The target was a ribosome-associated protein from Actinomycetes, possibly one domain of it: MEVLDYEFHLFTEEGTKQDSVLYFAEPGEYRLAQVNPEHADELAPFELPVTISGQPAPTLSFEQAIERIELLGLPFLFFVDASRRRGSVLYHRYDGHYGVITPAY

The starting binder was a 114-residue nanobody: QVQLQESGGGLVQAGGSLRLSCAASGSVSSRASMGWYRQAPGKQREFVAISLRLGTYYAGSVKGRFTISRDNAKNTVYLQMNSLEPEDTAVYYCNVQQGSGEYWGQGTQVTVSA

The two are predicted to dock like this:
């Protein structure tokens, strides 16, 4: 099982100024998820094939994010961390625990 | 466990060029994102460029002037910075995000004088 080798990148998208994750969705295609995807026409241009998720990021605590990722069987989860109010990625650490990537700023 | 070491920063005059390197030690997946961020004094760290398996993505302020490239055999990502402006002055950080975690280097200072 290759659950730890997912292609994703958490960043603040320049055009919309939103916390976003760019991730591998299907062969030859990347998908962009944003906290609030209502302003896709304001996105900065991409130089790779990207589709835009229409689903807003849920606001969750760490414990709720774990519950959601397990319920949905996801390799990682993009969500708004309730304590920091920033878009974050919950992921599987190689030691078997969960970790969270959140903006360092 | 991944450790990142940036190099190539320095002082350069406006209009000049620099090439940053970030060597990764440890296991970096071919599917990992590798990229560059920067932080100017008193400002938030901001995205500059990322290299994904199938392409690249740049901040608008650097597009056309900066080029990210990746040498998977050397586990290294590069940032070629051309037509540098004083506004590019910052500490530049290498970043790797993969399923095992996020990793940052210590940063390399780039200073562009007028």
């Amino acid at each position: 099982m290759e659950v730890l080798d997912y292609e994703f990148h958490l960043f603040t998208e320049e055009g919309t100024k939103q916390d976003s994750v760019l991730y591998f969705a299907e062969p030859g295609e990347y998908r962009l998820a944003q906290v609030n995807p209502e302003h896709a026409d304001e996105l900065a241009p991409f130089e790779l094939p990207v589709t835009i998720s229409g689903q807003p990021a849920p606001t969750l605590s760490f414990e709720q994010a774990i519950e959601r990722i397990e319920l949905l069987g996801l390799p990682f989860l993009f969500f708004v961390d309730a304590s920091r109010r920033r878009g974050s990625v919950l992921y599987h650490r190689y030691d078997g625990h969960y970790g969270v990537i959140t903006p360092a700023y | 466990q991944v450790q990142l070491q940036e190099s190539g920063g320095g002082l350069v005059q406006a209009g000049g060029s620099l090439r940053l390197s970030c060597a990764a030690s440890g296991s970096v997946s071919s599917r990992a994102s590798m990229g560059w961020y920067r932080q100017a004094p008193g400002k938030q760290r901001e995205f500059v460029a990322i290299s994904l398996r199938l392409g690249t993505y740049y901040a608008g302020s650097v597009k056309g002037r900066f080029t990210i490239s990746r040498d998977n055999a050397k586990n290294t990502v590069y940032l070629q910075m051309n037509s540098l402006e004083p506004e590019d002055t910052a500490v530049y950080y290498c970043n790797v995000q993969q399923g095992s975690g996020e990793y940052w280097g210590q940063g390399t200072q780039v200073t562009v004088s007028a």

The site lay along target strands carrying Phe8 to Phe11, Tyr30 and Tyr91, bordered by acidic residues such as Glu7, Glu14 and Glu47. Binder Ser33, Tyr37 and Gln97 hydrogen-bonded to the target backbone at Phe8 and Leu10, and all three binding loops (CDR1 to CDR3) made contact, as did the framework. Numbering is sequential along each chain, not by an antibody scheme.

All structures and binding effects were computed rather than measured. Each mutant was built on the current lead, initially the starting nanobody.

## Mutant 1: positions 101 and 103

Serine in place of Gly101 and lysine in place of Tyr103 brought a predicted affinity loss. In CDR3, the glycine had grazed target Tyr91 and Ile101, while the tyrosine had no consistent partner. The mutant could not be placed reliably, leaving the cause open.

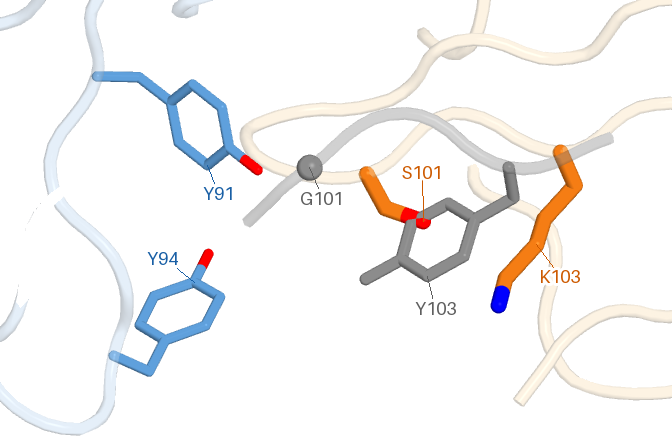
Ser101 and Lys103 with target Tyr91 and Tyr94, showing old side chains in gray, new ones in orange and target residues in blue. In every panel, a dashed line is a polar contact in that particular model; the description keeps to bonds found in a majority of the models.

## Mutant 2: positions 53 and 54

The short version for leucine in place of Arg53 and isoleucine in place of Leu54: worse predicted binding. In CDR2, the arginine had formed a salt bridge with target Glu7, and the original leucine had rested against target Phe24, Gly28 and Tyr30. Disturbing either could have hurt, but no dependable complex emerged.

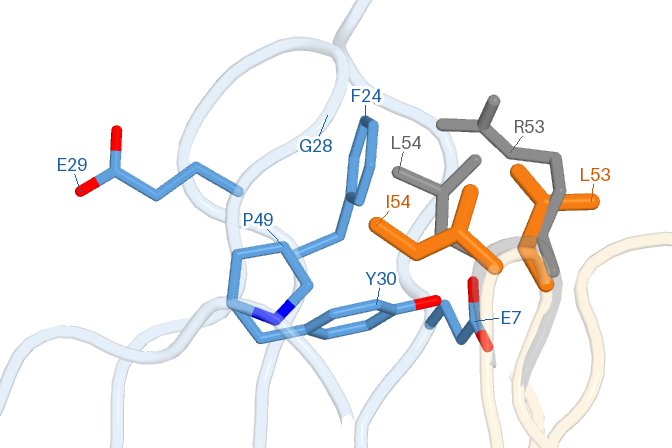
Substitutions Leu53 and Ile54 with target Glu7, Phe24 and Tyr30.

## Mutant 3: positions 31 and 50

With asparagine in place of Arg31 and glutamine in place of Ile50, the modelled association seemed to deteriorate. The old side chains had touched target Glu7 and His9, respectively. The new arrangement was uncertain, so lost charge and lost hydrophobic packing both remained possible explanations.

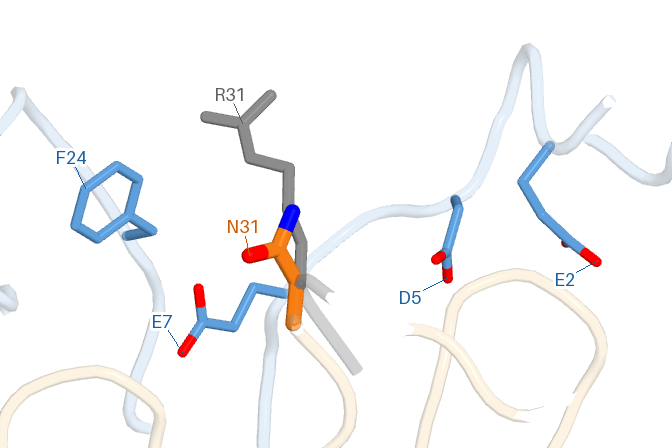
The Asn31 substitution with target Asp5 and Glu7.

## Mutant 4: position 101

Valine in place of Gly101 lowered predicted affinity. No reliable complex showed why, but a branched side chain may have crowded target Tyr91 and Ile101, or CDR3 may have needed glycine's backbone flexibility.

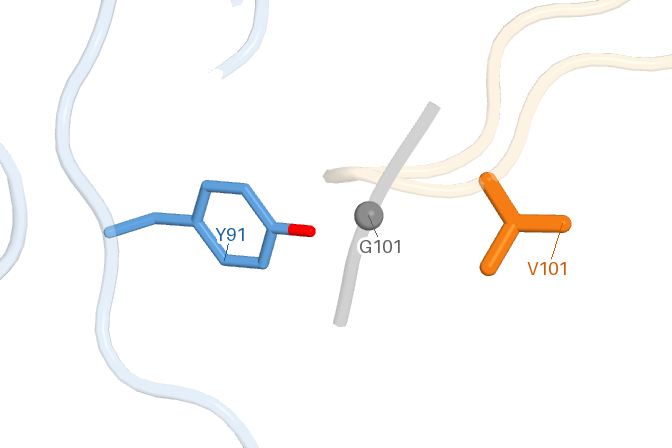
The Val101 substitution with target Tyr91.

## Mutant 5: positions 33 and 54

For leucine in place of Ser33 and histidine in place of Leu54, the prediction was worse binding. The serine had hydrogen-bonded to target His9 and the Phe8 backbone, which leucine's side chain cannot do. Histidine also brought polarity to a hydrophobic contact with target Tyr30, though the resulting geometry was unresolved.

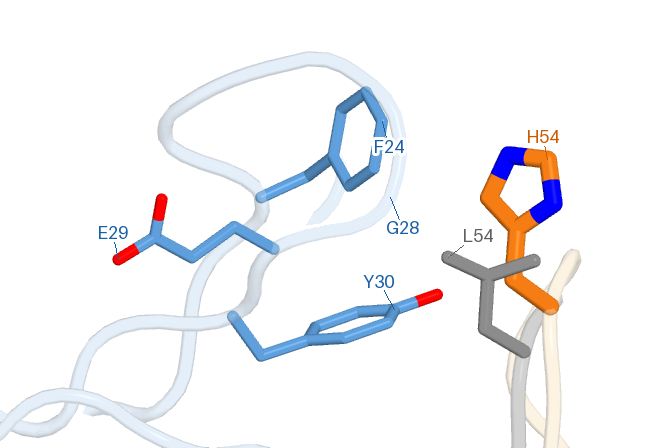
The His54 substitution with target Phe24 and Tyr30.

## Mutant 6: positions 97 and 100

With asparagine in place of Gln97 and threonine in place of Ser100, computed binding appeared to weaken. The glutamine had reached the backbone of target Leu10, while the serine only brushed target Tyr91 and Tyr94. Asparagine, one carbon shorter, might have missed that backbone hydrogen bond, but no trustworthy structure confirmed this.

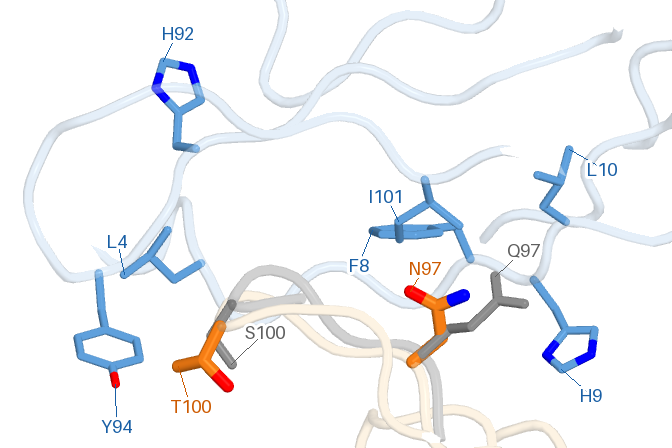
Substitutions Asn97 and Thr100, overlaid on the earlier pose, with target Leu10 and Tyr94.

## Mutant 7: positions 29 and 59

Lysine in place of Ser29 and leucine in place of Ala59 gave a predicted affinity gain. In CDR1, the serine had touched target Asp5, whereas the longer lysine lay against target Tyr94 and hydrogen-bonded to it. In CDR2, leucine made fuller contact with target Glu14. Binder Leu52 and Arg53 also gained contacts with target Glu7. Either substitution could have helped, and both entered the current lead.

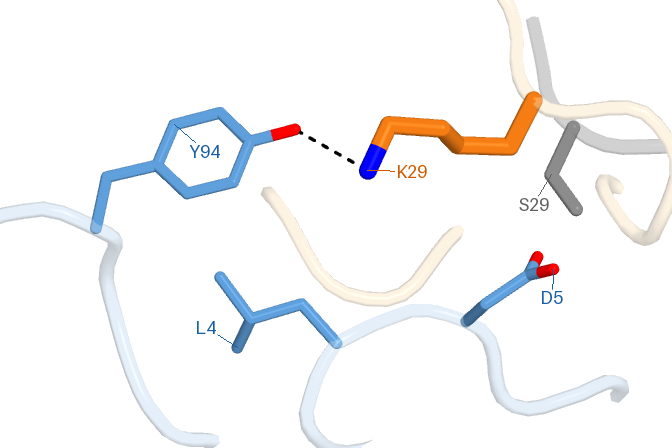
The Lys29 substitution with target Asp5 and Tyr94.

## Mutant 8: positions 52 and 57

The short version for tyrosine in place of Leu52 and phenylalanine in place of Tyr57: much worse predicted binding. The leucine had fitted against target Glu7 and Tyr30, and the original tyrosine against target Phe11 and Phe46. A ring at position 52 may have been too bulky, although the mutant's placement was uncertain.

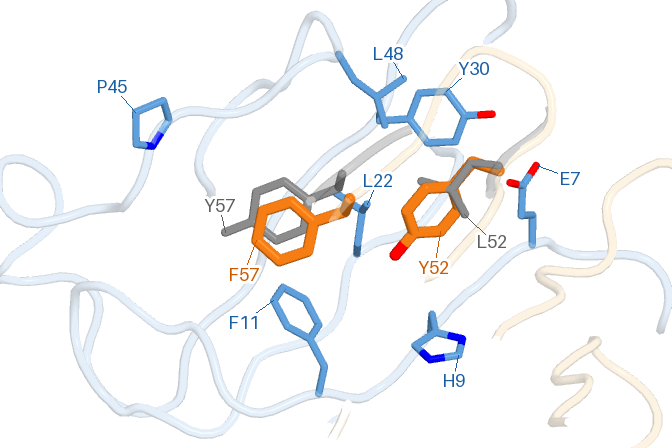
Substitutions Tyr52 and Phe57 with target Glu7, Phe11 and Tyr30.

## Mutant 9: position 102

With serine in place of Glu102, the modelled association seemed to improve. Both residues contacted target Ile101, so local packing did not explain it. Elsewhere, binder Ile50 gained contact with target Phe11, and binder Tyr57 hydrogen-bonded to target Glu13. Removing a negative charge may have suited this acidic target. The serine was kept.

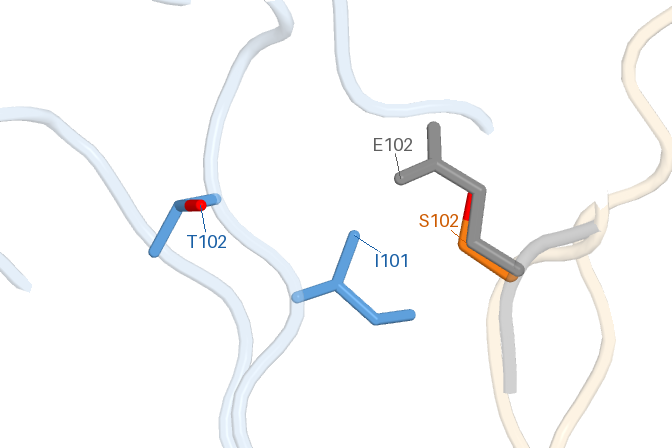
The Ser102 substitution with target Ile101 and Thr102.

## Mutant 10: position 101

Alanine in place of Gly101 caused a large predicted affinity loss. Adding just a methyl group near target Tyr91 and Ile101 left no convincing complex. As with valine, tight space or a backbone shape requiring glycine seemed plausible.

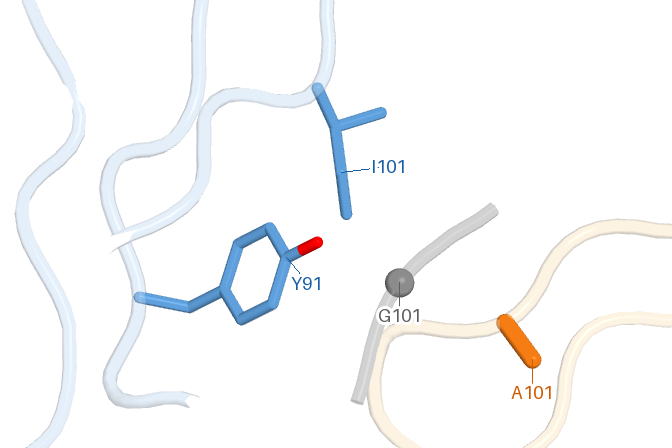
The Ala101 substitution with target Tyr91 and Ile101.

## Mutant 11: positions 30 and 52

For glycine in place of Ser30 and isoleucine in place of Leu52, the prediction was far worse binding. The serine had made two hydrogen bonds with target Asp5, and the leucine had touched target Glu7, Leu22 and Tyr30. Losing a hydroxyl or branching nearer the backbone could have mattered; the new contacts were unresolved.

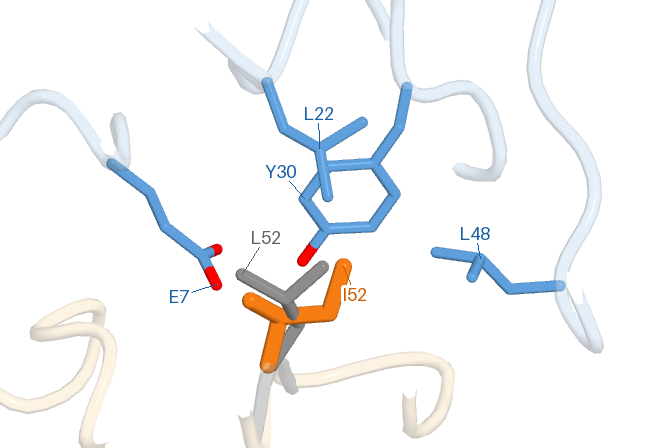
The Ile52 substitution with target Glu7, Leu22 and Tyr30.

## Mutant 12: position 33

With tyrosine in place of Ser33, the computed association seemed to deteriorate sharply. No reliable arrangement emerged. The large ring probably could not fit where serine's small hydroxyl had bonded to target His9 and the Phe8 backbone.

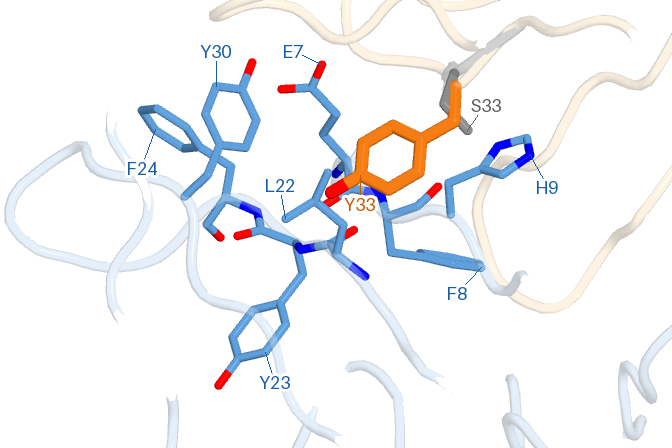
The Tyr33 substitution, overlaid on the earlier pose, with target Phe8 and His9.

## Mutant 13: positions 57 and 99

Phenylalanine in place of Tyr57 and leucine in place of Gly99 raised predicted affinity. Position 57 gave up its hydrogen bond to target Glu13 but added target Leu22 and Leu48 to its partners Phe11 and Phe46. Position 99 exchanged a backbone hydrogen bond to target Tyr6 for packing against target Leu4, Tyr6, Phe8 and Tyr91.

Both plausibly buried more hydrophobic surface, and both joined the current lead. Phenylalanine's presence here also suggested that binder Tyr52 had been the problem in mutant 8.

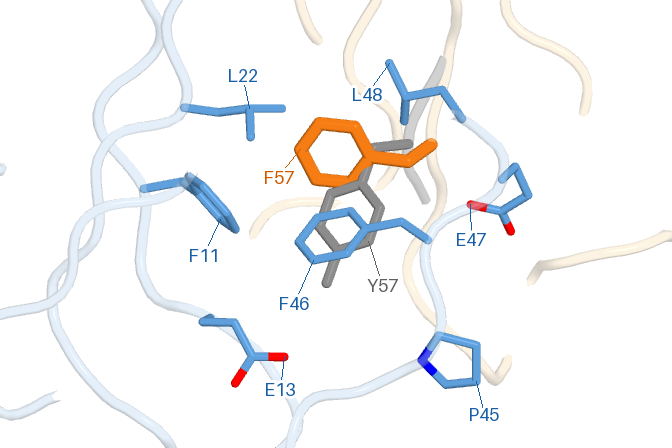
The Phe57 substitution with target Phe11, Leu22, Phe46 and Leu48.

## Mutant 14: positions 59 and 101

The short version for isoleucine in place of Leu59 and methionine in place of Gly101: much weaker expected binding. The complex was poorly defined. Packing against target Glu14 may have suffered, but the earlier single substitutions made losing glycine the stronger suspect.

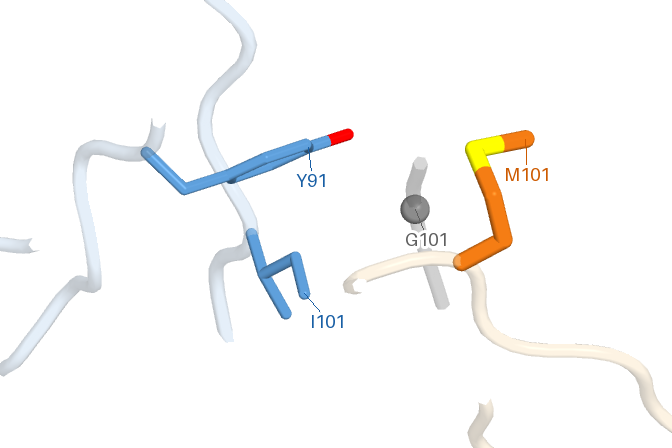
The Met101 substitution with target Tyr91 and Ile101.

## Mutant 15: positions 57 and 100

With serine in place of Phe57 and arginine in place of Ser100, the modelled association appeared far weaker. The new serine only skimmed target Phe46 and Leu48. Position 100 lost its backbone hydrogen bond to target Tyr91, instead reaching target Tyr94 and the His92 backbone. These contacts probably could not offset vacating the hydrophobic patch.

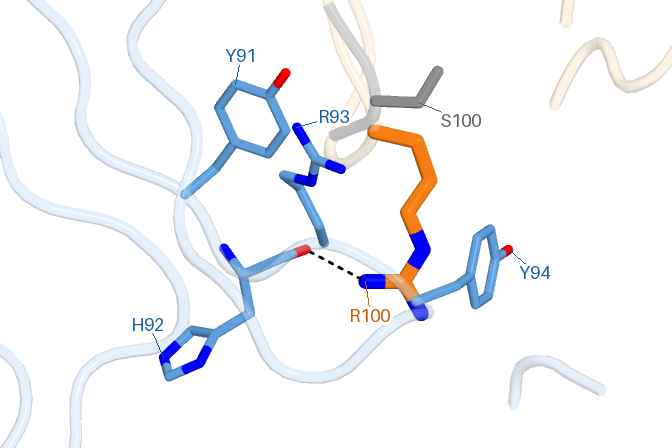
The Arg100 substitution with target Tyr91, His92 and Tyr94.

## Mutant 16: positions 33 and 97

Tyrosine in place of Ser33 and methionine in place of Gln97 produced a large predicted affinity loss. Both original residues had hydrogen-bonded to the target strand around His9. No clear binding geometry remained, and tyrosine alone had already been damaging, so methionine's effect was unknown.

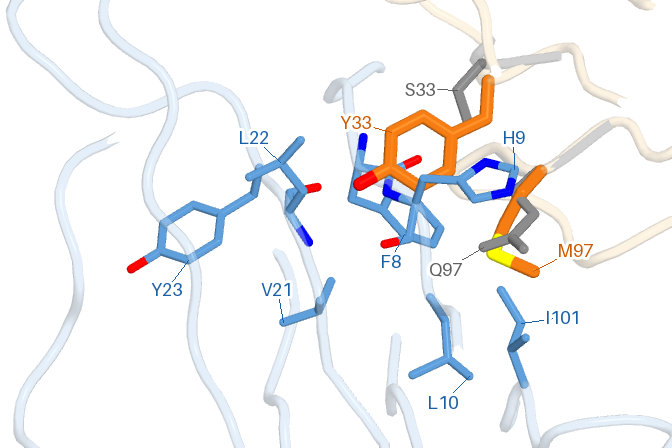
Substitutions Tyr33 and Met97, overlaid on the earlier pose, with target Phe8, His9 and Leu10.

## Mutant 17: position 102

For alanine in place of Ser102, the prediction was essentially unchanged binding. Alanine preserved the contact with target Ile101, suggesting that removing glutamate had mattered more than adding a hydroxyl. The current lead retained serine.

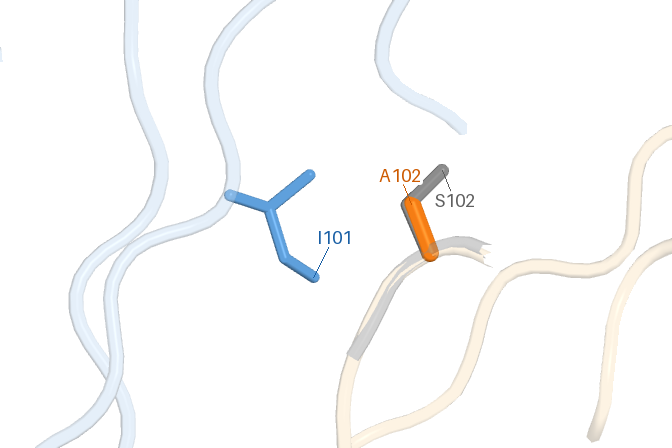
The Ala102 substitution with target Ile101.

## Mutant 18: positions 33 and 99

With aspartate in place of Ser33 and histidine in place of Leu99, the computed association seemed to deteriorate greatly. The new contacts could not be established. Aspartate may have put an unwelcome charge beside the target Phe8 backbone, while histidine may have been too polar for the patch around target Tyr6 and Tyr91.

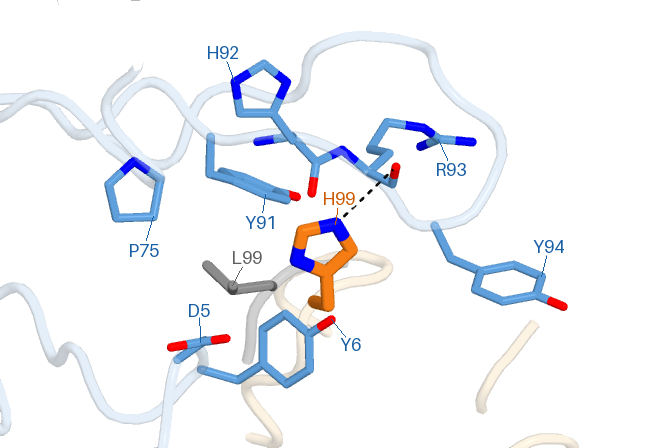
The His99 substitution with target Tyr6 and Tyr91.

## Mutant 19: positions 31 and 99

Tyrosine in place of Arg31 and phenylalanine in place of Leu99 yielded a predicted affinity gain. Position 31 stayed against target Tyr6 and Glu7 but lost its hydrogen bonds to target Asp5. Position 99 traded target Leu4 for Phe76 while keeping Tyr6, Phe8 and Tyr91. A better fit among these aromatic rings may have outweighed the lost bonds, though neither substitution was tested alone. Both were kept.

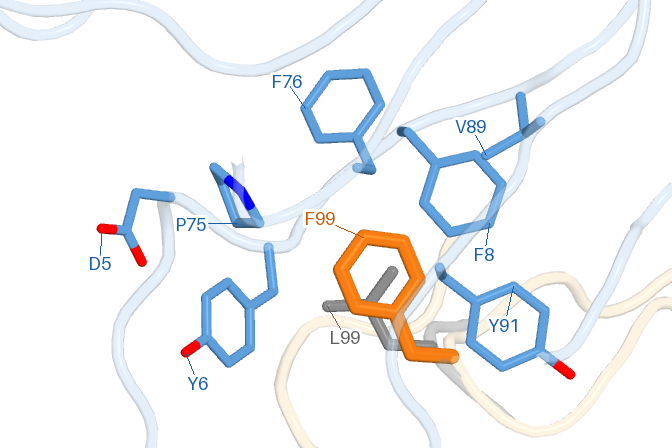
The Phe99 substitution with target Tyr6, Phe8, Phe76 and Tyr91.

## The resulting design

Mutant 19 was the best overall, with far better predicted binding than the start. It carried Lys29, Tyr31, Phe57, Leu59, Phe99 and Ser102: QVQLQESGGGLVQAGGSLRLSCAASGSVKSYASMGWYRQAPGKQREFVAISLRLGTFYLGSVKGRFTISRDNAKNTVYLQMNSLEPEDTAVYYCNVQQFSGSYWGQGTQVTVSA

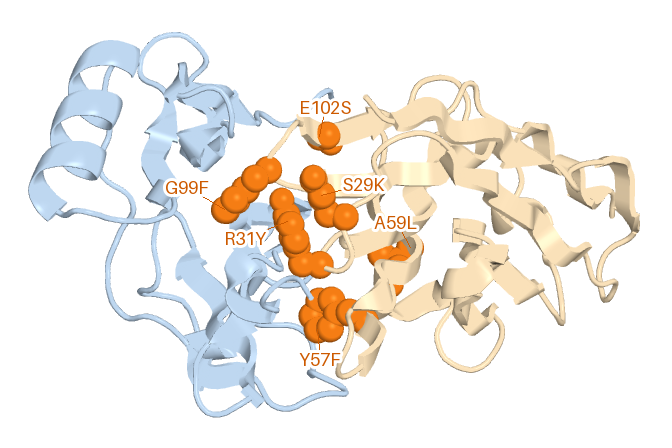
The final complex, with the target pale blue, the binder pale orange and substituted side chains as orange spheres.

The predictions favored a polar center flanked by hydrophobic contacts. Binder Ser33, Tyr37 and Gln97 hydrogen-bonded to the target strand from Phe8 to Leu10. An aromatic ring at binder position 57 covered target Phe11, Phe46 and Leu48, while a large hydrophobic residue at 99 met target Tyr6, Phe8, Phe76 and Tyr91. The favored designs also kept leucines at 52 and 54 against target Tyr30 and glycine at 101, and did better with a small neutral residue at 102.

The clearest things to avoid were a side chain at 101 and bulk at 33. Paired substitutions argued more tentatively against reshaping binder Leu52, replacing Gln97, or putting serine at 57 or histidine at 99, where the target offered hydrophobic surface.